# Substitutions in a nanobody against RecO

The target is the DNA repair protein RecO from Paracoccaceae. The site on it is made largely of loops, together with strand and helix residues, and it mixes nonpolar side chains with polar and charged ones.

Target sequence: MLDALGADADWPLMYLRWEMMLLEEIGFGLDLTTCAVTGSREDLAYVSPRSGRAVSRNAAGEWADRLLPLPLCLMGQGGASAGEVADGLRLTGHFLNAWLAPQLGHRPLPEARRRLVELLARAR

Starting nanobody (VHH) sequence: EVQLVESGGGLVQPGGSLTLSCAASGSTSNIHTMAWYRQAPGKKRELVAGILIEEIIHYMDSVKGRFTISRDNAKNSVYLQMNSLRAEDTAVYYCAAHKAYRGRTETYWGQGTLVTVSS

The predicted pose of the binder on its target:
């Protein structure tokens, strides 16, 4: 893990994957295997902010703005573009705030984390 | 731990309408998806319509424009308004509720309600 942080400055993707592992390990894992509506494994493009379940592009339709984008880098596909990592951190940040923070006294996520997401979003 | 009770099925002429209702009771927290399925004799159970708690809606192609799904989250209920019914809509209609919590997904089913579309 630490060796990857020094190799070629891919540390934001490694941090995102660490947050995904954290959610899984503490029992708040996301279910990204099938669409929450249709059961399809095809074109899973969004995540329900209420359930942590994937939603296909077809099922989301005109309602996609109510959902969180699911970047391909979390599906083991695609590159680690700044925009994909930013989308991923918004996704994990949402569930850390919604599910974990209440168990820890409702403390906000670190300010450094918010700044990282903003930096990555600007580099899209 | 979730019980689903359907109502509203019956016999109707082609072109007619029915409203199906399904009420969930018991441990209803974390129900995020409610759906209607149907199964005609000799056929596989198929998704007719689904609705997420965010009110994202999906219909099978053959019912689009004729059926409307809705839910009342305060009553833990889901409804299916069926208009312009056809003989091919004849089936047992099942209510389903999907709970998802901490990496565990559970699906609950109702007993089914028969819809017969016949002259």
């Amino acid at each position: 893990m630490l060796d990857a942080l020094g190799a070629d400055a891919d540390w934001p993707l490694m941090y995102l994957r660490w947050e995904m592992m954290l959610l899984e390990e503490i029992g708040f894992g996301l279910d990204l295997t099938t669409c929450a509506v249709t059961g399809s494994r095809e074109d899973l493009a969004y995540v329900s902010p209420r359930s942590g379940r994937a939603v296909s592009r077809n099922a989301a339709g005109e309602w996609a703005d109510r959902l969180l984008p699911l970047p391909l880098c979390l599906m083991g596909q695609g590159g680690a573009s700044a925009g994909e990592v930013a989308d991923g951190l918004r996704l994990t940040g949402h569930f850390l705030n919604a599910w974990l923070a209440p168990q820890l006294g409702h403390r906000p996520l670190p300010e450094a984390r918010r700044r990282l997401v903003e930096l990555l979003a600007r580099a899209r | 731990e979730v019980q689903l009770v359907e109502s509203g099925g019956g016999l109707v002429q082609p072109g007619g309408s029915l409203t199906l209702s399904c009420a969930a009771s018991g441990s209803t927290s974390n129900i995020h998806t409610m759906a209607w399925y149907r199964q005609a004799p000799g056929k596989k159970r198929e998704l007719v319509a689904g609705i997420l708690i965010e009110e994202i809606i999906h219909y099978m192609d053959s019912v689009k424009g004729r059926f409307t799904i809705s839910r009342d989250n305060a009553k833990n209920s889901v409804y299916l308004q069926m208009n312009s019914l056809r003989a091919e809509d004849t089936a047992v209609y099942y209510c389903a509720a999907h709970k998802a919590y901490r990496g565990r997904t559970e699906t609950y089913w109702g007993q089914g309600t028969l819809v017969t579309v016949s002259s």

None of these nanobodies has been made or assayed, so all structures and binding effects are predictions. Residues are numbered sequentially along each chain, not by an antibody scheme. Each variant is built on the incumbent, the best design so far, and compared with it.

At the start, the nanobody's first binding loop, CDR1, meets target Ala36 and Ser51. CDR2 spans target Ala36 to Thr38, Ser48, Arg50, Trp63, Arg66 and Leu67, while CDR3 reaches target Gly27, Phe28 and Asp31.

## Glu55Asp

Glu55Asp, in CDR2, is predicted to be neutral. The substitution keeps the negative charge and shortens the side chain by one carbon. Both residues only graze target Trp63 and Arg66, so in this pose there seems to be little to gain or lose.

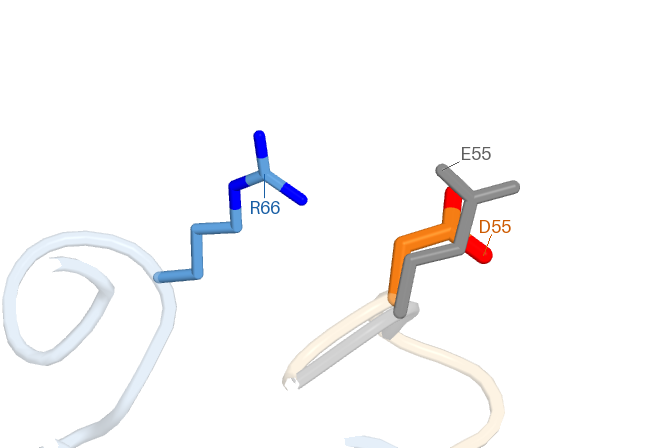
Glu55Asp near target Arg66, with the old side chain in gray, the new one in orange and the target in blue. Here and below, any dashes link polar atoms that lie close in one sampled model; the text counts only contacts that most of the models share.

## Glu54Phe

One position earlier, Glu54Phe ranks lower than the incumbent. The glutamate hydrogen-bonds to target Ser48, rests against Arg50 and bonds through its backbone to Arg66. Phenylalanine has no polar group and may fit these polar surroundings poorly, although its placement is too uncertain to confirm that.

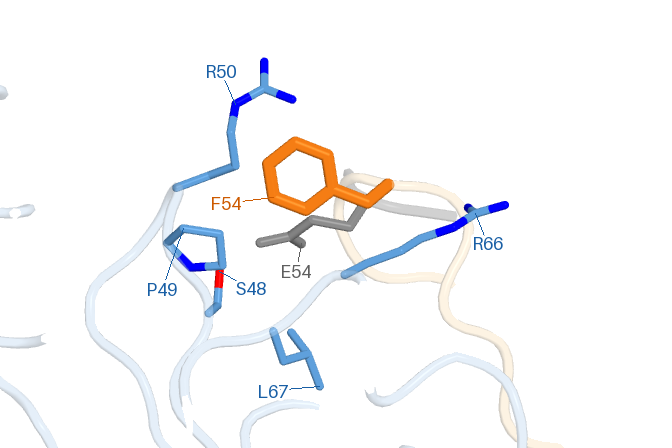
Glu54Phe, laid onto the earlier design's pose, with target Ser48, Pro49, Arg50, Arg66 and Leu67.

## Gly50Ile and Gly103Tyr

Combining Gly50Ile in CDR2 with Gly103Tyr in CDR3 gives a poorer predicted binder. The glycines make only glancing contact, with target Val37 and Gly29 respectively, and their replacements cannot be placed reliably. Added bulk or lost backbone freedom could be responsible, at either position or both.

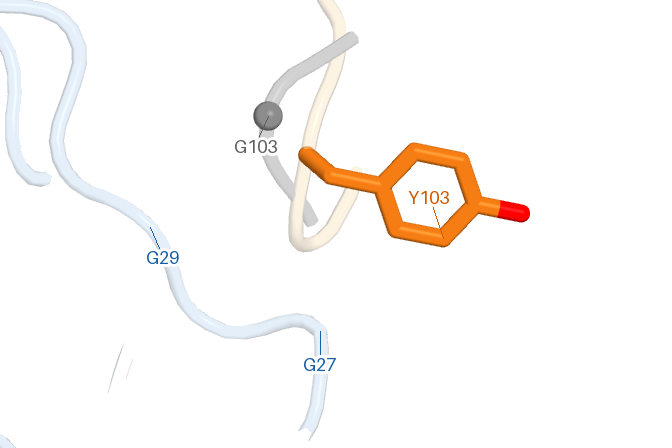
Gly103Tyr with target Gly27 and Gly29.

## Arg102Gly

Arg102Gly, in CDR3, ranks level with the incumbent. Arginine lies against target Gly27 and Phe28, whereas the glycine variant has no dependable modelled position. Since removing the whole side chain costs nothing evident, its packing probably contributes little.

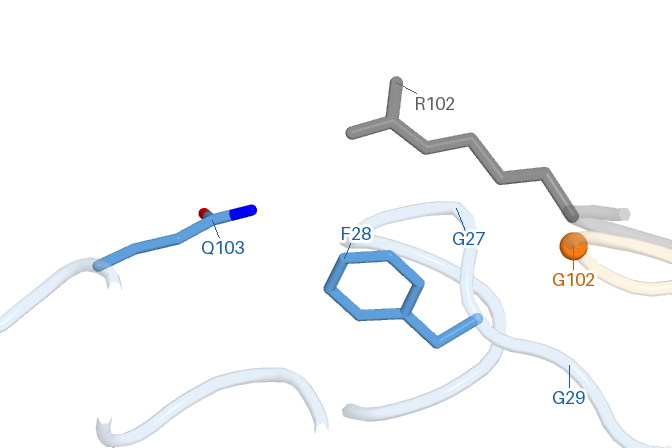
Arg102Gly with target Gly27, Phe28, Gly29 and Gln103.

## Arg102Tyr

At the same position, Arg102Tyr is predicted to be neutral. The aromatic ring keeps the contacts with target Gly27 and Phe28 and also reaches Trp99. Touching more of the target does not necessarily improve a design: glycine, arginine and tyrosine all fare alike here, and the nanobody keeps Arg102.

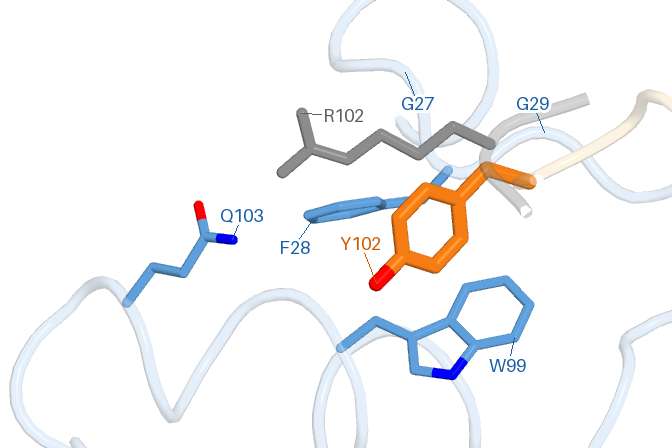
Arg102Tyr with target Gly27, Phe28, Gly29, Trp99 and Gln103.

## His58Thr

His58Thr, in CDR2, is predicted to be deleterious. The histidine ring sits against target Val37 and Thr38. Threonine is shorter and branches close to the backbone, so it may fail to cover that surface, though its own contacts are uncertain. The starting design remains the incumbent.

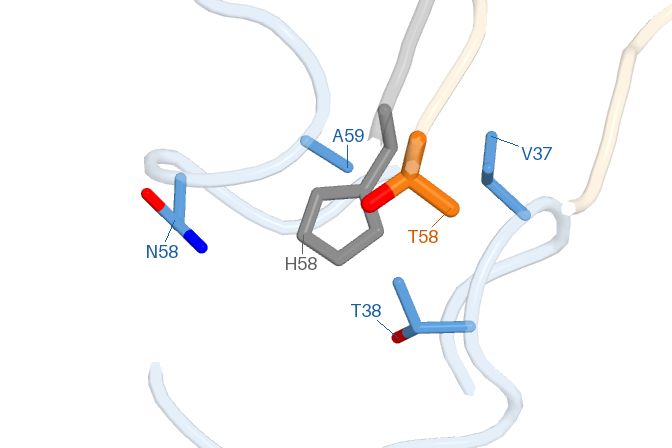
His58Thr with target Val37, Thr38, Asn58 and Ala59.

## Ile53His

Ile53His, in CDR2, ranks higher and becomes the incumbent. Both side chains lean on target Arg50, so the local contact does not explain the gain.

The differences lie elsewhere. Nanobody His32 and Thr33 now pack against target Ala36, and the former also hydrogen-bonds to target Arg53. Meanwhile, nanobody Glu54 gives up its contacts with target Ser48, Arg50 and Arg66, which are evidently dispensable. The flat, polar ring may let the nanobody settle with CDR1 better seated.

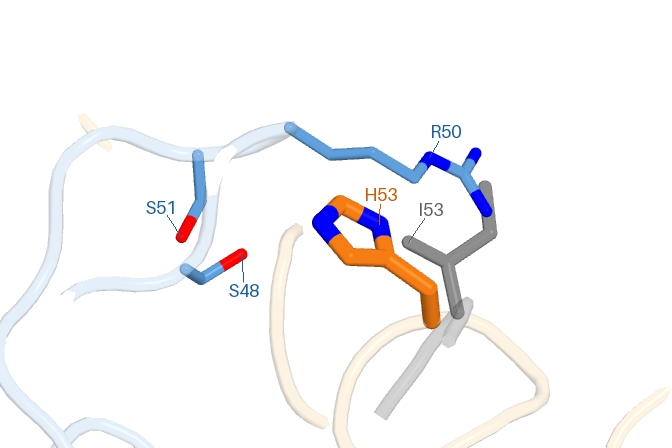
Ile53His with target Ser48, Arg50 and Ser51.

## Thr105Asp

With Thr105Asp in CDR3, the ranking is essentially unchanged. In the incumbent, the threonine hydrogen-bonds to target Asp31 and Arg53 and packs against the latter. Aspartate forms a salt bridge with that arginine but also puts a negative charge beside target Asp31. Attraction and repulsion plausibly offset each other, and threonine stays.

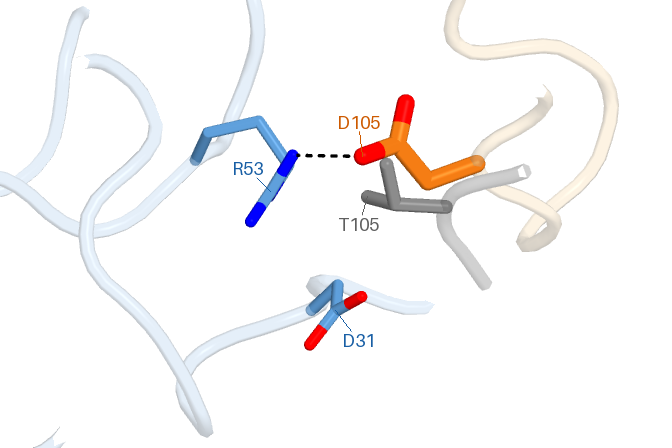
Thr105Asp with target Asp31 and Arg53.

## Ile56Val

Ile56Val, in CDR2, is predicted to be beneficial and is carried forward with His53. Valine is one carbon smaller, yet it keeps the nonpolar contacts with target Trp63 and Leu67 and adds Val37.

Its neighbors adjust too. Nanobody Glu55 leaves target Trp63 and hydrogen-bonds to target Ser48 and the Arg50 backbone, while nanobody Ile57 comes to rest on the tryptophan. Nanobody His32 and Thr105 lose their hydrogen bonds to target Arg53. A smaller hydrophobic side chain seems to allow CDR2 a closer fit that outweighs those losses.

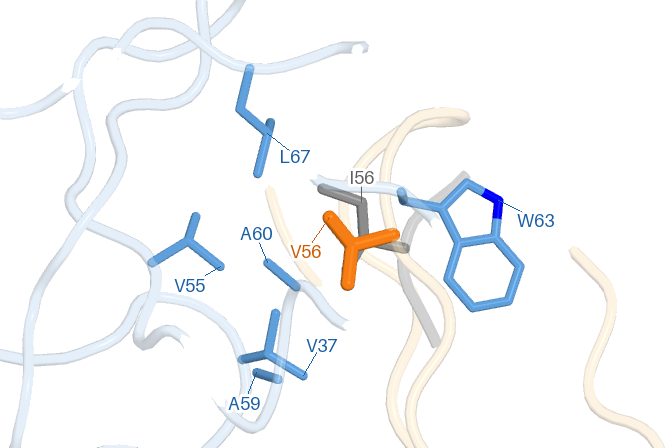
Ile56Val with target Val37, Val55, Ala59, Ala60, Trp63 and Leu67.

## Ala100Trp

The CDR3 substitution Ala100Trp yields neither a better nor a poorer predicted binder. Alanine just brushes target Arg53, while tryptophan lies across both Asp31 and Arg53. Nanobody His32 also regains its hydrogen bond to that arginine. Covering charged groups with a large ring may cost as much in lost hydration as it earns in packing. Alanine is retained.

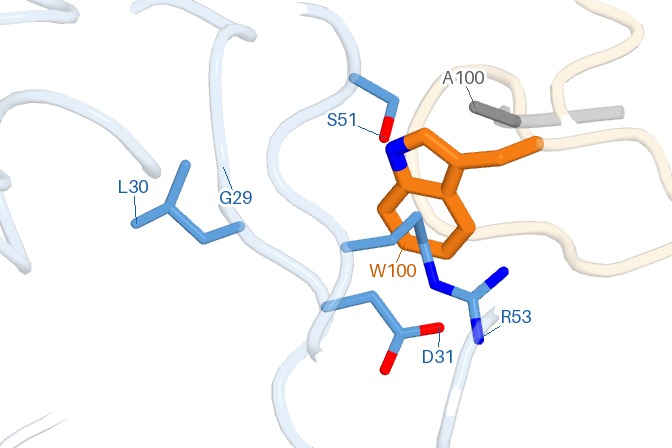
Ala100Trp with target Gly29, Leu30, Asp31, Ser51 and Arg53.

## Arg104Thr

Arg104Thr, also in CDR3, ranks about the same as the incumbent and is not kept. The arginine hardly engages target Asp31 and Arg53. Threonine hydrogen-bonds to target Arg53, but through its backbone, which suggests that neither side chain does much at the interface.

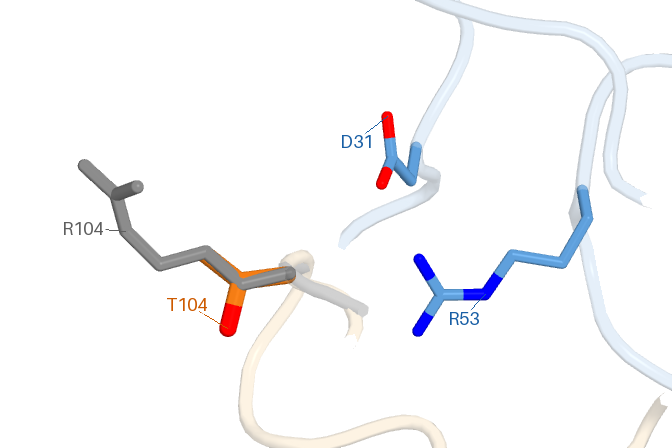
Arg104Thr with target Asp31 and Arg53.

## Tyr101Val and Gly103Glu

Together, Tyr101Val and Gly103Glu in CDR3 make a better predicted binder, and both enter the incumbent. Nanobody position 101 remains at the fringe of target Arg53. At position 103, glycine only skims the target, whereas glutamate packs against target Gly29, despite approaching the like charge of Glu24.

The backbones of nanobody Arg102 and Arg104 also gain hydrogen bonds to target Arg53. This points to a better-fitting loop shape, but neither substitution is tried alone, so the credit belongs to the pair.

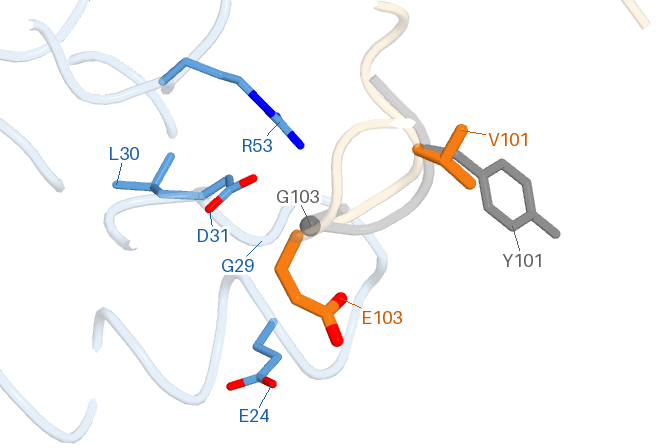
Gly103Glu and Tyr101Val with target Glu24, Gly29, Leu30, Asp31 and Arg53.

## Thr33Met

Thr33Met, in CDR1, ranks far lower. Threonine both packs against target Ala36 and hydrogen-bonds to its backbone. Methionine, longer and without a hydroxyl, touches target Val37 instead.

The disturbance spreads: nanobody His32 comes away from target Ala36 and Ser51, and nanobody Arg102 loses its backbone bond to target Arg53. A new backbone bond from nanobody Ile57 to target Trp63 does not compensate. The small polar residue probably anchors CDR1 for its neighbor as well as itself.

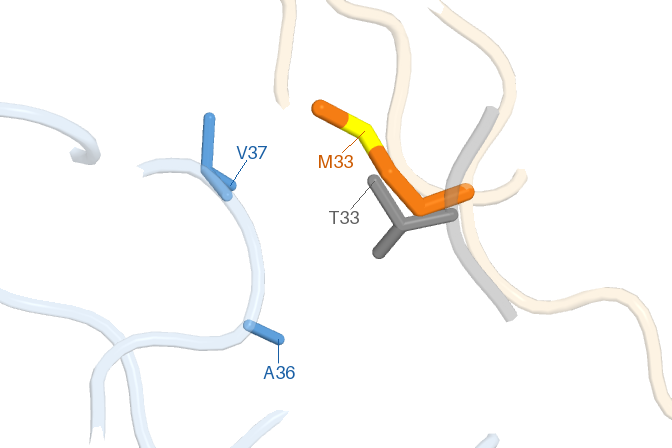
Thr33Met with target Ala36 and Val37.

## Glu55Gly

Glu55Gly, in CDR2, is predicted to be deleterious. By now the glutamate hydrogen-bonds to target Ser48 and the Arg50 backbone, and lies against Ser48, Pro49 and Leu67. Glycine has only marginal contact with target Trp63 and Arg66.

Nanobody Glu54 takes over those hydrogen bonds, and nanobody His53 adds one to target Arg50. However, nanobody His58 parts from target Ala59, and nanobody Thr105 loses its bond to target Asp31. Having no side chain here may leave the loop too flexible or too loosely packed.

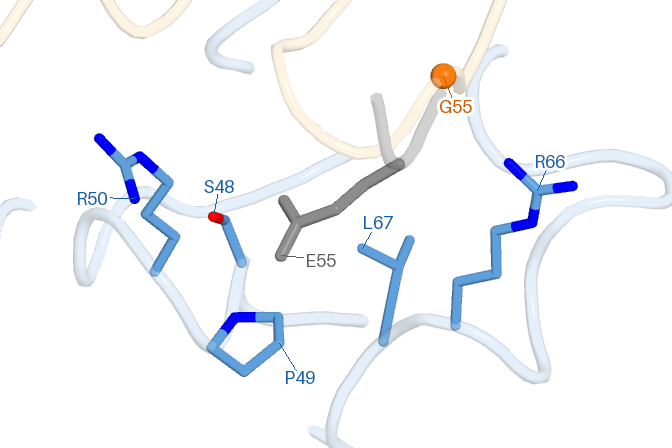
Glu55Gly with target Ser48, Pro49, Arg50, Arg66 and Leu67.

## Val56Gln

Val56Gln, in CDR2, produces a much poorer predicted binder. In the incumbent, valine nestles against target Val37 and Leu67, and glutamine trades both for Trp63. Next door, nanobody Glu55 gains a backbone bond to that tryptophan but loses its hydrogen bonds to target Ser48 and Arg50 and its contact with Pro49. A longer, polar side chain likely suits this hydrophobic patch badly and displaces the loop.

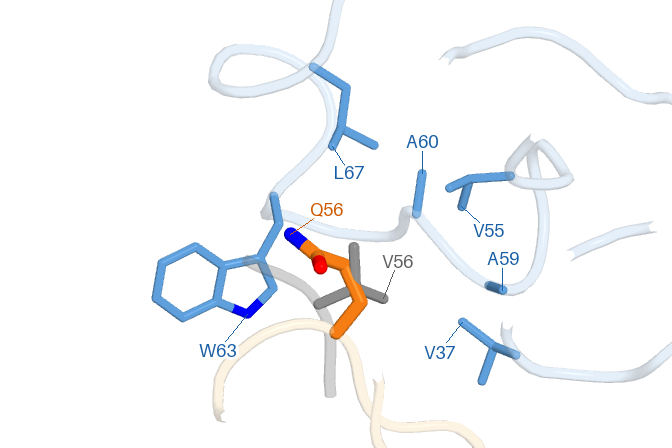
Val56Gln with target Val37, Val55, Ala59, Ala60, Trp63 and Leu67.

## Glu55Met

Glu55Met, in CDR2, is predicted to be neutral, so glutamate stays. Methionine replaces the bonds to target Ser48 and Arg50 with a backbone bond to Trp63. Nanobody Val56 also gains contact with that tryptophan, while nanobody Leu52 loses target Ala36 and nanobody His58 loses target Val37 and Ala59.

The comparison with glycine is instructive. Both remove the charge and its hydrogen bonds, yet only glycine ranks lower, so having a side chain here may matter more than its chemistry.

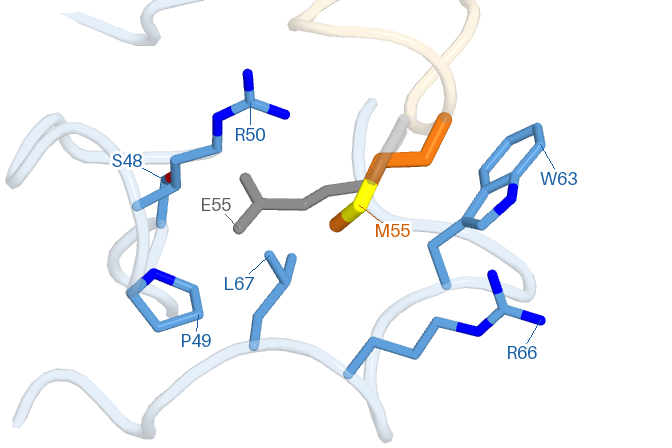
Glu55Met with target Ser48, Pro49, Arg50, Trp63, Arg66 and Leu67.

## Leu52Tyr

Leu52Tyr, in CDR2, is predicted to be strongly deleterious. Leucine fits against the small nonpolar side chains of target Ala36 and Val37. The tyrosine variant has no trustworthy pose, so the cause is open, but a rigid ring tipped with a hydroxyl may be too large for this space.

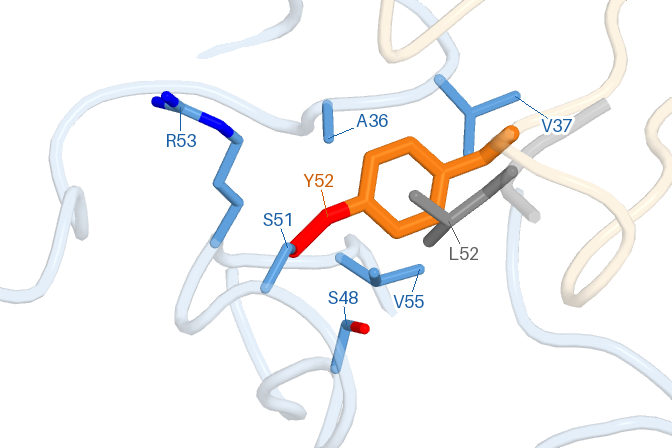
Leu52Tyr with target Ala36, Val37, Ser48, Ser51, Arg53 and Val55.

## The resulting design

The best design of the series carries Ile53His, Ile56Val, Tyr101Val and Gly103Glu. It ranks far higher than the start, and its interface is predicted with moderate confidence.

Final sequence: EVQLVESGGGLVQPGGSLTLSCAASGSTSNIHTMAWYRQAPGKKRELVAGILHEEVIHYMDSVKGRFTISRDNAKNSVYLQMNSLRAEDTAVYYCAAHKAVRERTETYWGQGTLVTVSS

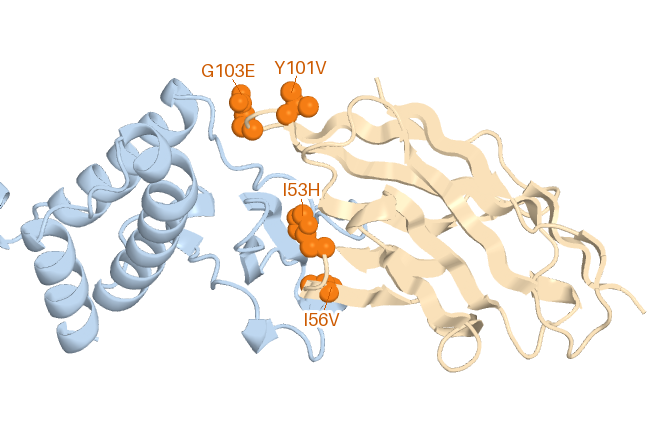
The whole final complex, with the target in pale blue, the nanobody in pale orange and the side chains that differ from the start as orange spheres.

## What RecO wants from a binder

The predictions favor compact side chains around target Ala36, Val37 and Leu67. The nanobody positions most sensitive to the substitutions tried are here: Thr33 supplies a short hydrogen-bonding group, Leu52 an aliphatic surface and Val56 a small hydrophobic one. Nearby, the ring of nanobody His58 covers target Val37, Thr38 and Ala59.

Along target Ser48 to Arg50, the predictions prefer histidine to isoleucine at nanobody position 53, and accept glutamate or methionine at 55. In CDR3 they favor Val101 and Glu103 together, in a loop that offers its backbone to target Arg53 while nanobody Thr105 bonds to target Asp31. Aromatic rings at nanobody positions 100 and 102 add contact without predicted benefit.

The substitutions most to be avoided are methionine at nanobody position 33, tyrosine at 52 and glutamine at 56. The predictions also disfavor phenylalanine at 54, glycine at 55, threonine at 58, and isoleucine at 50 combined with tyrosine at 103.